# A helical minibinder against a Bacteroidales DUF91 domain-containing protein

Target sequence: MAIFKQACTREVTDKIVVVKEKKCKCIFSNPNQHLLTKVKVDGCQMTEGIKCDYLILDHCRNEYFVELKGKDLPHAVEQLEASIQQLSAKNSTVKKQAIIVSSRYPSSDTSAQRAKALFKKKYGIELISKNIQAEIIIK

Starting binder sequence: QLSFDDDRYRPPWAFLRALNREIDRRYERMQRKKRRGEEPDEEEEEELDALKDFASDYGDALLALMRSQ

This is the structural model for those sequences.
Amino acid sequence: MAIFKQACTREVTDKIVVVKEKKCKCIFSNPNQHLLTKVKVDGCQMTEGIKCDYLILDHCRNEYFVELKGKDLPHAVEQLEASIQQLSAKNSTVKKQAIIVSSRYPSSDTSAQRAKALFKKKYGIELISKNIQAEIIIK
Amino acid sequence: QLSFDDDRYRPPWAFLRALNREIDRRYERMQRKKRRGEEPDEEEEEELDALKDFASDYGDALLALMRSQ
């Protein structure tokens, strides 16, 4: 697991934890108020190169990589790939998810389905793509 | 002072989830049309755009109410 900068990291137990840019938001529902770790990746943990916006860790250290405003799906996938390669725990059996929340999807459905299939085959990680807002439930 | 407990937020969260599900369903339907070489009609596109805007505003309003305790 990468060492996270304290200035980029916030531990929270709120029932609702949100990461947001403009109209796009990813809502983490935390009804049992588990300890979540929110890492601001873009402009903080990673300052150079291609990267996603946020990384959330739950109490089991499951990983949730979030890209907001992914209107260019291939680019959003690259942002998630680079962030996973640098920050994801190595040799871990924890759950890992990649989430894209976009105000607009690509016009091609084949592109979106192909990206999901490739991401799972290449990384074994579920890629989730939603319009406008996503809700992830922390158990 | 405005104060909300968790039970008061349950129906608004269910509605938010319903909005998101409807957006996904409509988007999937339009994608299927495109795979068949069809174009979605202009009204269908306008309705989806309006639904997205409403859902975003609704989500923002719901989250703002939670912070106004």

The 69-residue binder starts with two helices laid against the target's strands and loops. The target offers a hydrophobic patch (Ile16, Val18, Ile27), a basic cluster (Lys20, Lys23, Lys25), a mostly polar stretch from Lys130 to Glu135, and a loop carrying Tyr105, Pro106 and Asp109.

All structures and outcomes here are computed, not measured. Each step mutates the incumbent, the best design so far, and is judged against it. Mutated residues are always the binder's, and the partners they touch are the target's.

## Step 1: Leu2→Pro + Lys52→Gln

Leu2, in the N-terminal loop, has no steady partner, while Lys52 in helix 2 rests on Ile132. Under this variant, interaction is predicted to be favoured, and it becomes the incumbent. Gln52 keeps that contact, Pro2 grazes Lys15 and Ile16, and binder Phe4 settles onto target Ile16 and Ser29. A better-seated terminus or less positive charge near the target's lysines could each explain the gain.

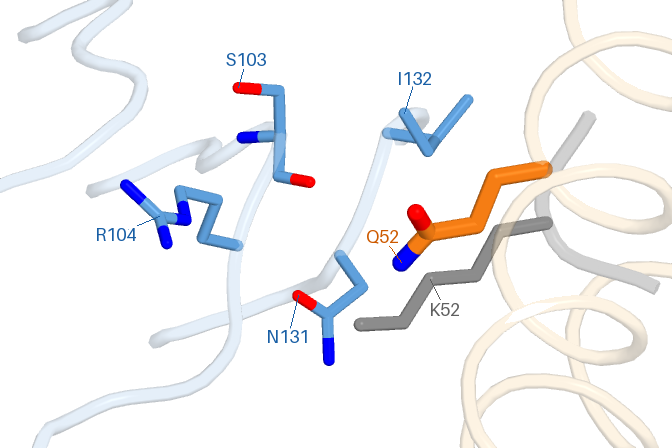
Lys52→Gln near target Ser103, Arg104, Asn131 and Ile132, with the old side chain gray, the new one orange and target residues blue. These views use one predicted model apiece and draw its polar contacts as dashes; some don't hold up in repeat predictions, and the text doesn't count them.

## Step 2: Arg17→His + Leu63→Gln

Arg17 in helix 1 forms a salt bridge with Glu135, and Leu63 in helix 2 lies against Val18, Lys25 and Ile27. The variant is predicted to bind far worse and is dropped. No reliable pose emerges. Histidine is shorter than arginine and mostly neutral, and glutamine brings an amide to a greasy patch, so either could be responsible.

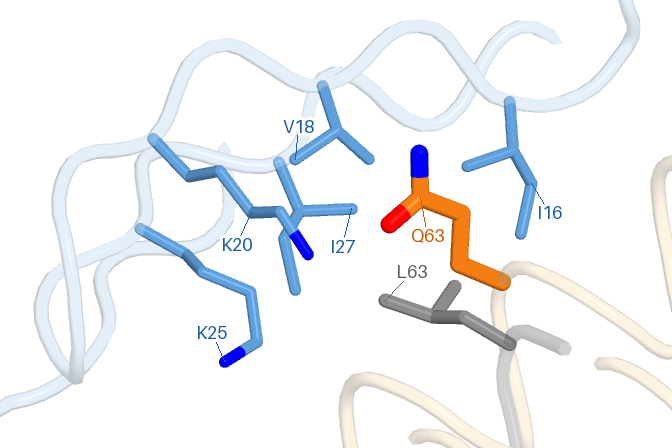
Leu63→Gln with target Ile16, Val18, Lys20, Lys25 and Ile27.

## Step 3: Gln1→Glu + Arg35→His

The terminal Gln1 hydrogen-bonds to Asp14 and the Lys15 backbone; Arg35 in helix 1 pairs with Asp109. Predicted binding is essentially unaffected, and the incumbent stays. Glu1 touches Lys15 but sits near the like-charged Asp14, and His35 loses hold of the target. The original polar contacts probably contribute little.

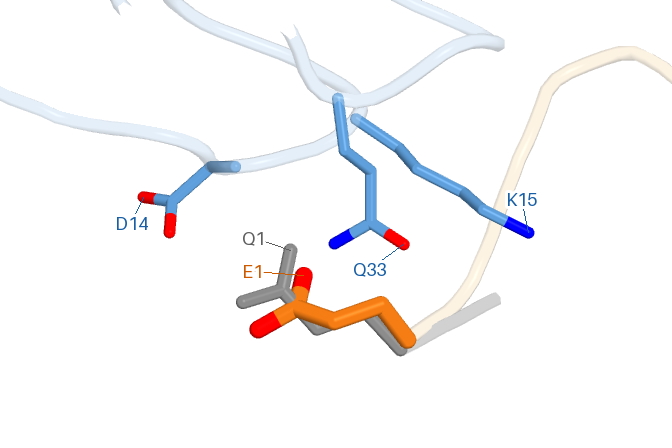
Gln1→Glu with target Asp14, Lys15 and Gln33.

## Step 4: Tyr27→Asn

Tyr27 in helix 1 leans on Tyr105, Pro106 and Asn131. With this mutation, the predicted interaction is favoured, and we carry it forward. Asn27 hydrogen-bonds to the Ser103 backbone and Asn131 while touching Arg104 and Pro106. Binder Asp24 also reaches target Pro106 and the Ser107 backbone, although binder Arg35 loses its salt bridge. A small amide seems to let the loop nestle closer than the ring does.

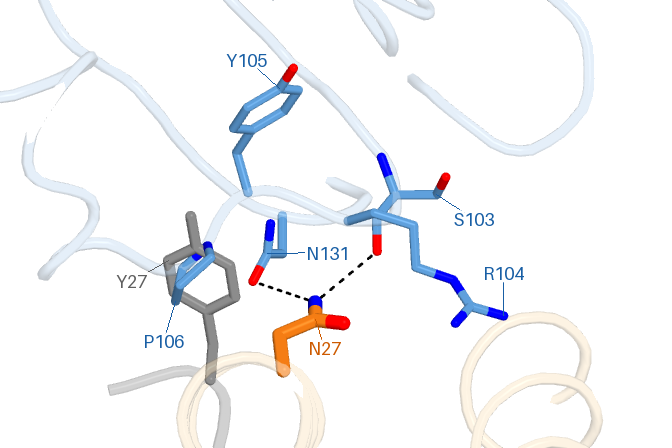
Tyr27→Asn with target Ser103, Arg104, Tyr105, Pro106 and Asn131.

## Step 5: Ala55→Gln

Ala55 in helix 2 hydrogen-bonds to Gln133 through its backbone. The variant is expected to bind about equally and is not kept. Gln55 touches Ile132 and bonds to Gln133, but binder Leu16 and Asn20 both let go of Gln133. This looks like an even trade around one partner.

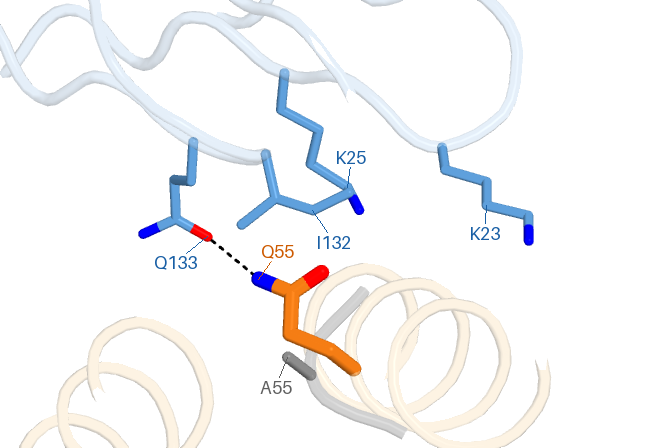
Ala55→Gln with target Lys23, Lys25, Ile132 and Gln133.

## Step 6: Pro2→Ile

In the incumbent, Pro2 makes no lasting contact from its loop. Modelled binding is much the same after the swap, so proline stays. Ile2 finds no partner either, and a hydrophobic side chain presumably earns little without a surface to cover.

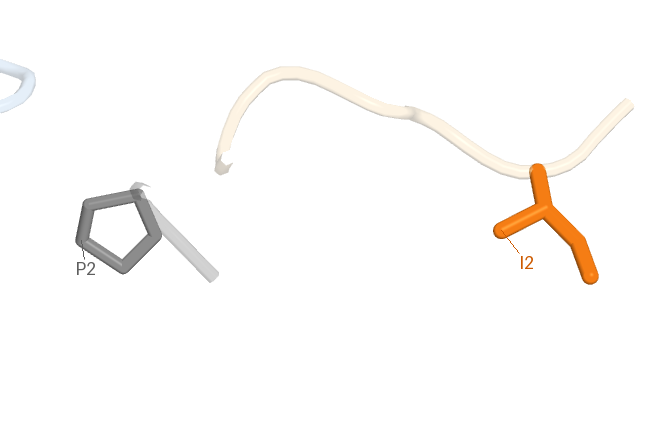
Pro2→Ile, with the old binder laid onto the new pose and no target residue near enough to draw.

## Step 7: Leu48→Ile + Leu63→Phe

Both sit in helix 2, Leu48 just brushing Arg104 and Leu63 covering Val18, Lys25 and Ile27. Interaction is predicted to be strongly disfavoured, and the pair is discarded. Phe63 keeps the same partners, Ile48 has none, and binder Asn27 loses target Ser103 and Arg104. The bulkier ring may shift the binder, or β-branched isoleucine may disturb the helix; we cannot separate the two.

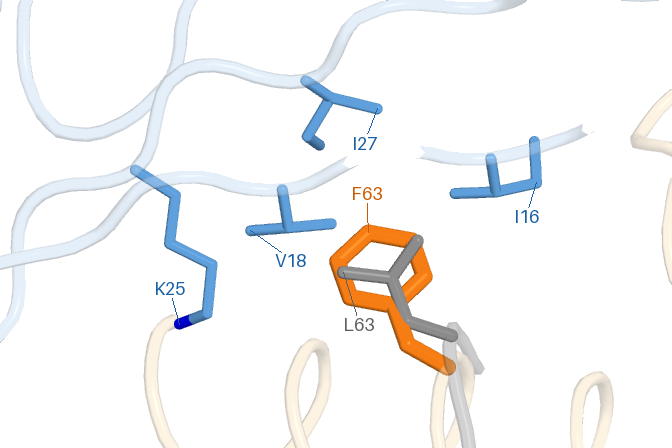
Leu63→Phe with target Ile16, Val18, Lys25 and Ile27.

## Step 8: Ala55→Asp + Asp60→Asn

Ala55 offers its backbone to Gln133, and Asp60, further along helix 2, forms salt bridges with Lys20 and Lys25. The variant binds far worse in the prediction and is set aside. It has no dependable pose. Removing the charge facing the lysines is a plausible cause, though a carboxylate near Ile132 might also be costly.

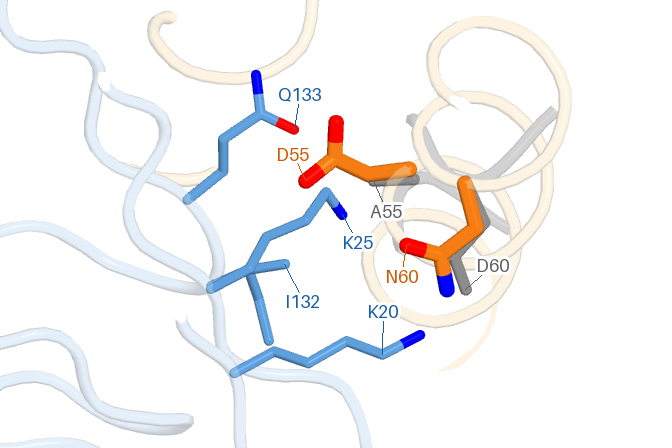
Asp60→Asn and Ala55→Asp with target Lys20, Lys25, Ile132 and Gln133.

## Step 9: Leu16→Ala + Glu28→Lys

In helix 1, Leu16 touches Gln133, while Glu28 rests on Pro106 and hydrogen-bonds to Ser108. Computed binding is about unchanged, and the incumbent holds. Ala16 falls out of contact and Lys28 keeps only Pro106, but binder Asp24 picks up Ser108 and binder Arg35 regains Asp109. Neighbours apparently compensate, even for a charge reversal.

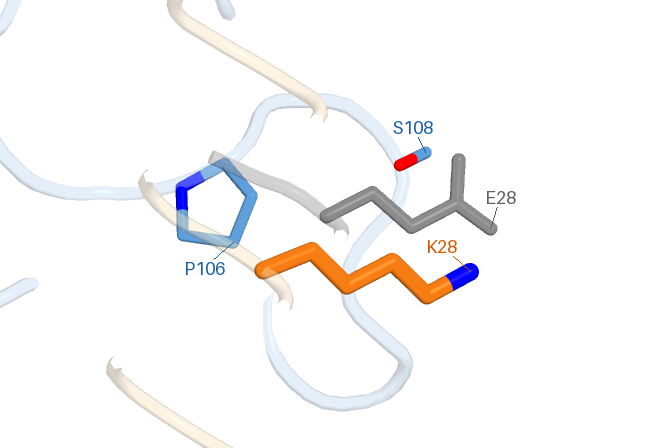
Glu28→Lys with target Pro106 and Ser108.

## Step 10: Asp53→Glu + Arg67→Glu

Asp53 in helix 2 pairs with Lys23, and Arg67 near the helix's end skims Ile16 and Val18. Under this variant, the modelled interaction is disfavoured, so neither is kept. Glu53 preserves the salt bridge, Glu67 loses contact, and binder Asn27 releases the target's Ser103 backbone. The longer acid at 53 may nudge the pose, or the patch may miss arginine's long stem.

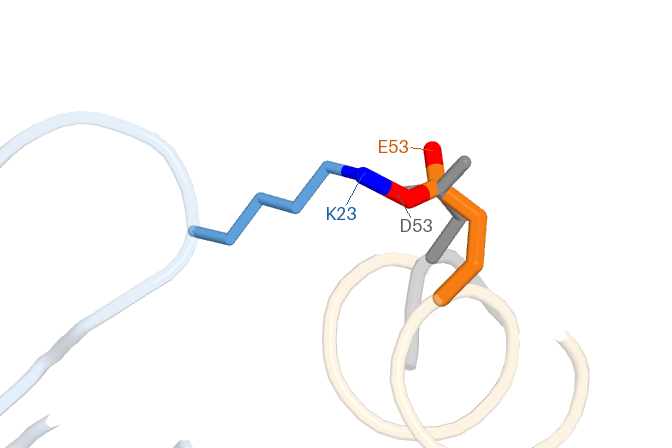
Asp53→Glu with target Lys23.

## Step 11: Pro2→Leu + Gln31→His

Pro2 has no regular partner; Gln31 in helix 1 lies on Pro106 and hydrogen-bonds to Asp109. The variant is predicted to bind about as well and is not adopted. Leu2 reaches Pro31, and His31 reproduces glutamine's contacts, likely because it too can donate a hydrogen bond. The tolerance at position 2 hints that proline is not what mattered in step 1.

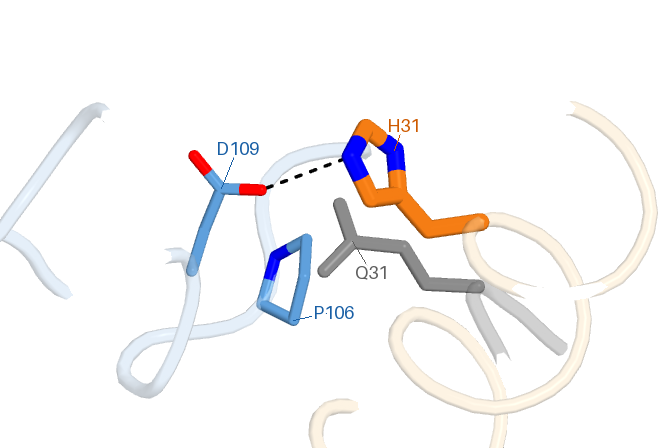
Gln31→His with target Pro106 and Asp109.

## Step 12: Glu28→Asp + Asp60→Ser

Glu28 contacts Pro106 and Ser108, and Asp60 bridges Lys20 and Lys25. Predicted binding suffers, and the incumbent remains. Asp28 keeps only Ser108, Ser60 manages just a hydrogen bond to Lys25, and binder Asp24 comes away from target Pro106 and Ser107. Since position 28 tolerates lysine in step 9, I suspect the lost salt bridges, though the loosened loop may contribute.

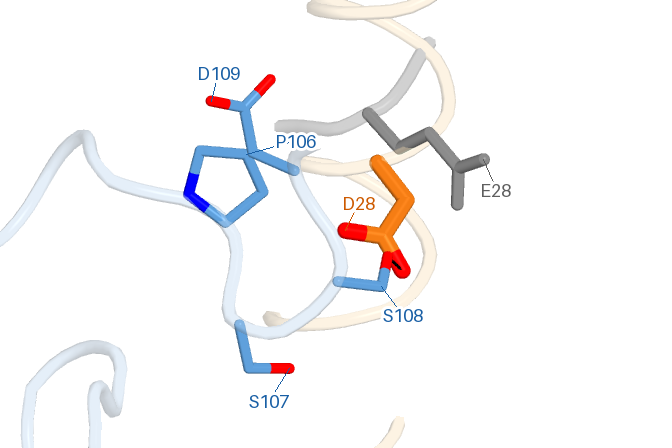
Glu28→Asp with target Pro106, Ser107, Ser108 and Asp109.

## Step 13: Gln31→Val

Gln31 again presents its contact with Pro106 and its hydrogen bond to Asp109. With valine here, interaction is expected to be disfavoured, so glutamine stays. Val31 only grazes Asp109, and binder Asp49 loses a salt bridge to target Arg104. Taken with histidine, this suggests the position needs both reach and a hydrogen-bond donor.

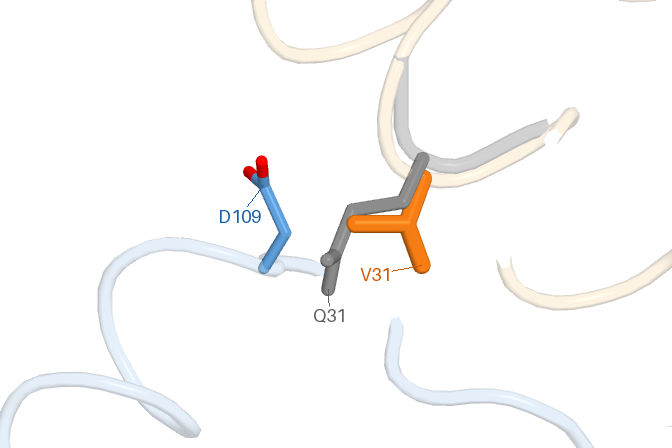
Gln31→Val near target Asp109, with the old binder laid onto the new pose.

## Step 14: Ser3→Val + Lys33→Arg

Neither Ser3 in the N-terminal loop nor Lys33 in helix 1 holds onto the target. The variant is predicted to bind far better and becomes the incumbent. Val3 tucks against Lys15, Ile16, Ser29 and Pro31, with its backbone hydrogen-bonded to Ser29, while binder Phe4 and Arg17 pack against target Glu135. Arg33 makes no steady contact. Valine, hydrophobic and suited to an extended backbone, plausibly anchors the terminus, but it is not tested alone.

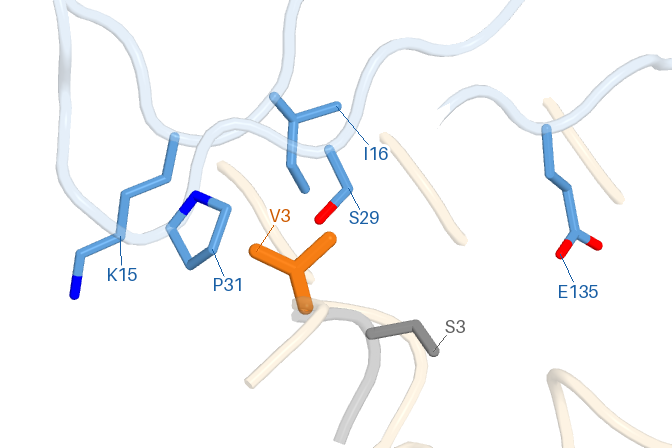
Ser3→Val with target Lys15, Ile16, Ser29, Pro31 and Glu135.

## Step 15: Asp60→Gln

Asp60 still holds Lys20 and Lys25 through salt bridges. Modelled binding suffers badly, and the mutation is dropped. No convincing pose is found. This time position 60 changes alone, and every neutral replacement tried (Asn, Ser, Gln) appears in a design predicted to be weaker. The lysines seem to need a negative charge.

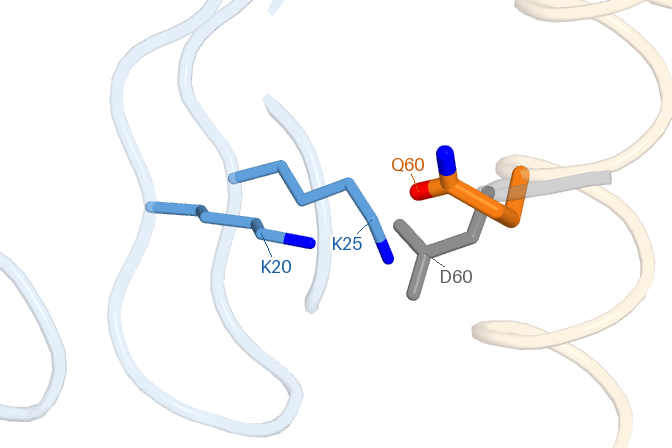
Asp60→Gln with target Lys20 and Lys25.

## Step 16: Gly59→Ala + Arg67→Asn

In helix 2, Gly59 lightly touches Lys25 and Gln133, and Arg67 now rests on Val18. The computed interaction is disfavoured, and the incumbent stands. Ala59 presses on Lys25, and Asn67 merely brushes Ile16. Binder Gln52 gains hydrogen bonds, but binder Ser56 loses its bond to the target's Lys23 backbone. The added methyl may crowd a close approach, or asparagine may be too short to cover Val18.

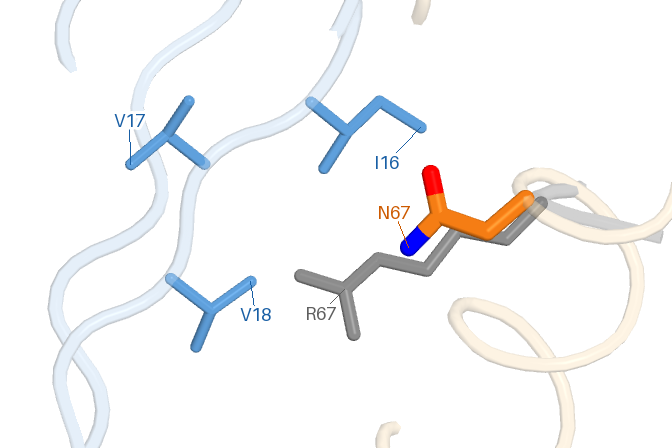
Arg67→Asn with target Ile16, Val17 and Val18.

## Step 17: Arg67→Asn + Gln69→Asp

Arg67 lies on Val18, while Gln69 in the C-terminal tail has no steady partner. The variant is expected to bind far worse and is not retained. Asn67 touches Ile16 instead, Asp69 stays free, and binder Leu63 also slips off Val18. Uncovering that valine may matter, but the contacts do not explain why the drop exceeds that of step 16.

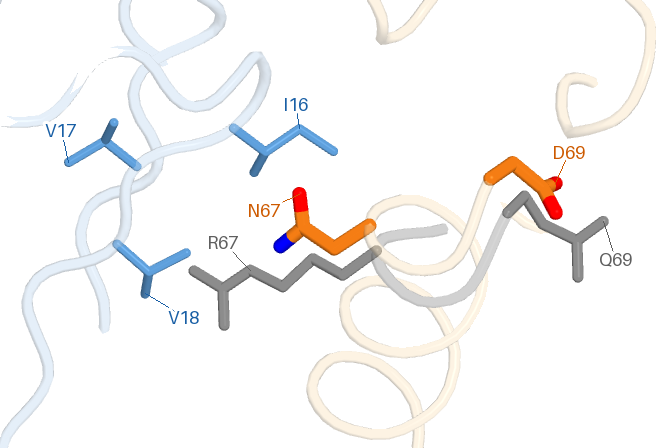
Arg67→Asn and Gln69→Asp with target Ile16, Val17 and Val18.

## The resulting design

The best design comes from step 14 and carries Leu2→Pro + Ser3→Val + Tyr27→Asn + Lys33→Arg + Lys52→Gln. It is predicted to bind far better than the start, with a confidently modelled interface.

Final binder sequence: QPVFDDDRYRPPWAFLRALNREIDRRNERMQRRKRRGEEPDEEEEEELDALQDFASDYGDALLALMRSQ

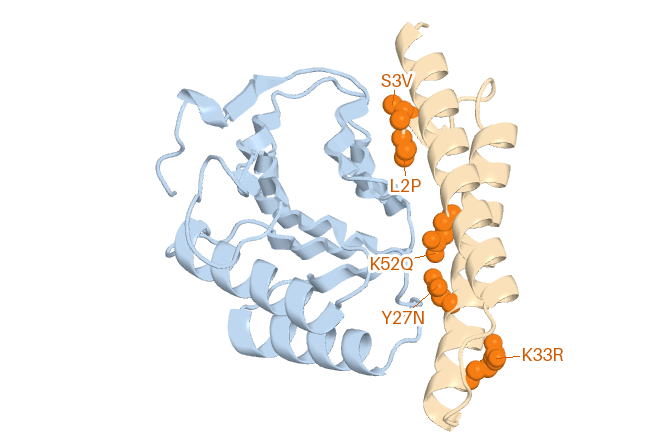
The whole final complex, with the target pale blue, the binder pale orange and side chains that differ from the start as orange spheres.

## What this target wants

At the basic cluster, the predictions favor acids: above all binder Asp60 facing target Lys20 and Lys25, with binder Asp53 pairing with target Lys23.

Around the hydrophobic patch, they favor nonpolar cover from binder Val3, Phe4, Trp13, Leu63 and Met66, with the stem of Arg67 on target Val18. The evidence for positions 3, 63 and 67 comes only from paired mutations; the others are untested.

Along the target's Ser103–Asp109 loop, they favor polar side chains of suitable length: a compact asparagine at binder position 27 and a longer donor, glutamine or histidine, at 31. Binder Asp24 and Gln52 add hydrogen bonds to this loop, while Arg17 pairs with target Glu135. Binder positions 1, 2, 16, 28 and 35 look more forgiving.

The predictions argue against a neutral residue at binder position 60, tyrosine at 27 and valine at 31. Less certainly, they argue against a polar or aromatic side chain at 63 and a shorter polar one at 67.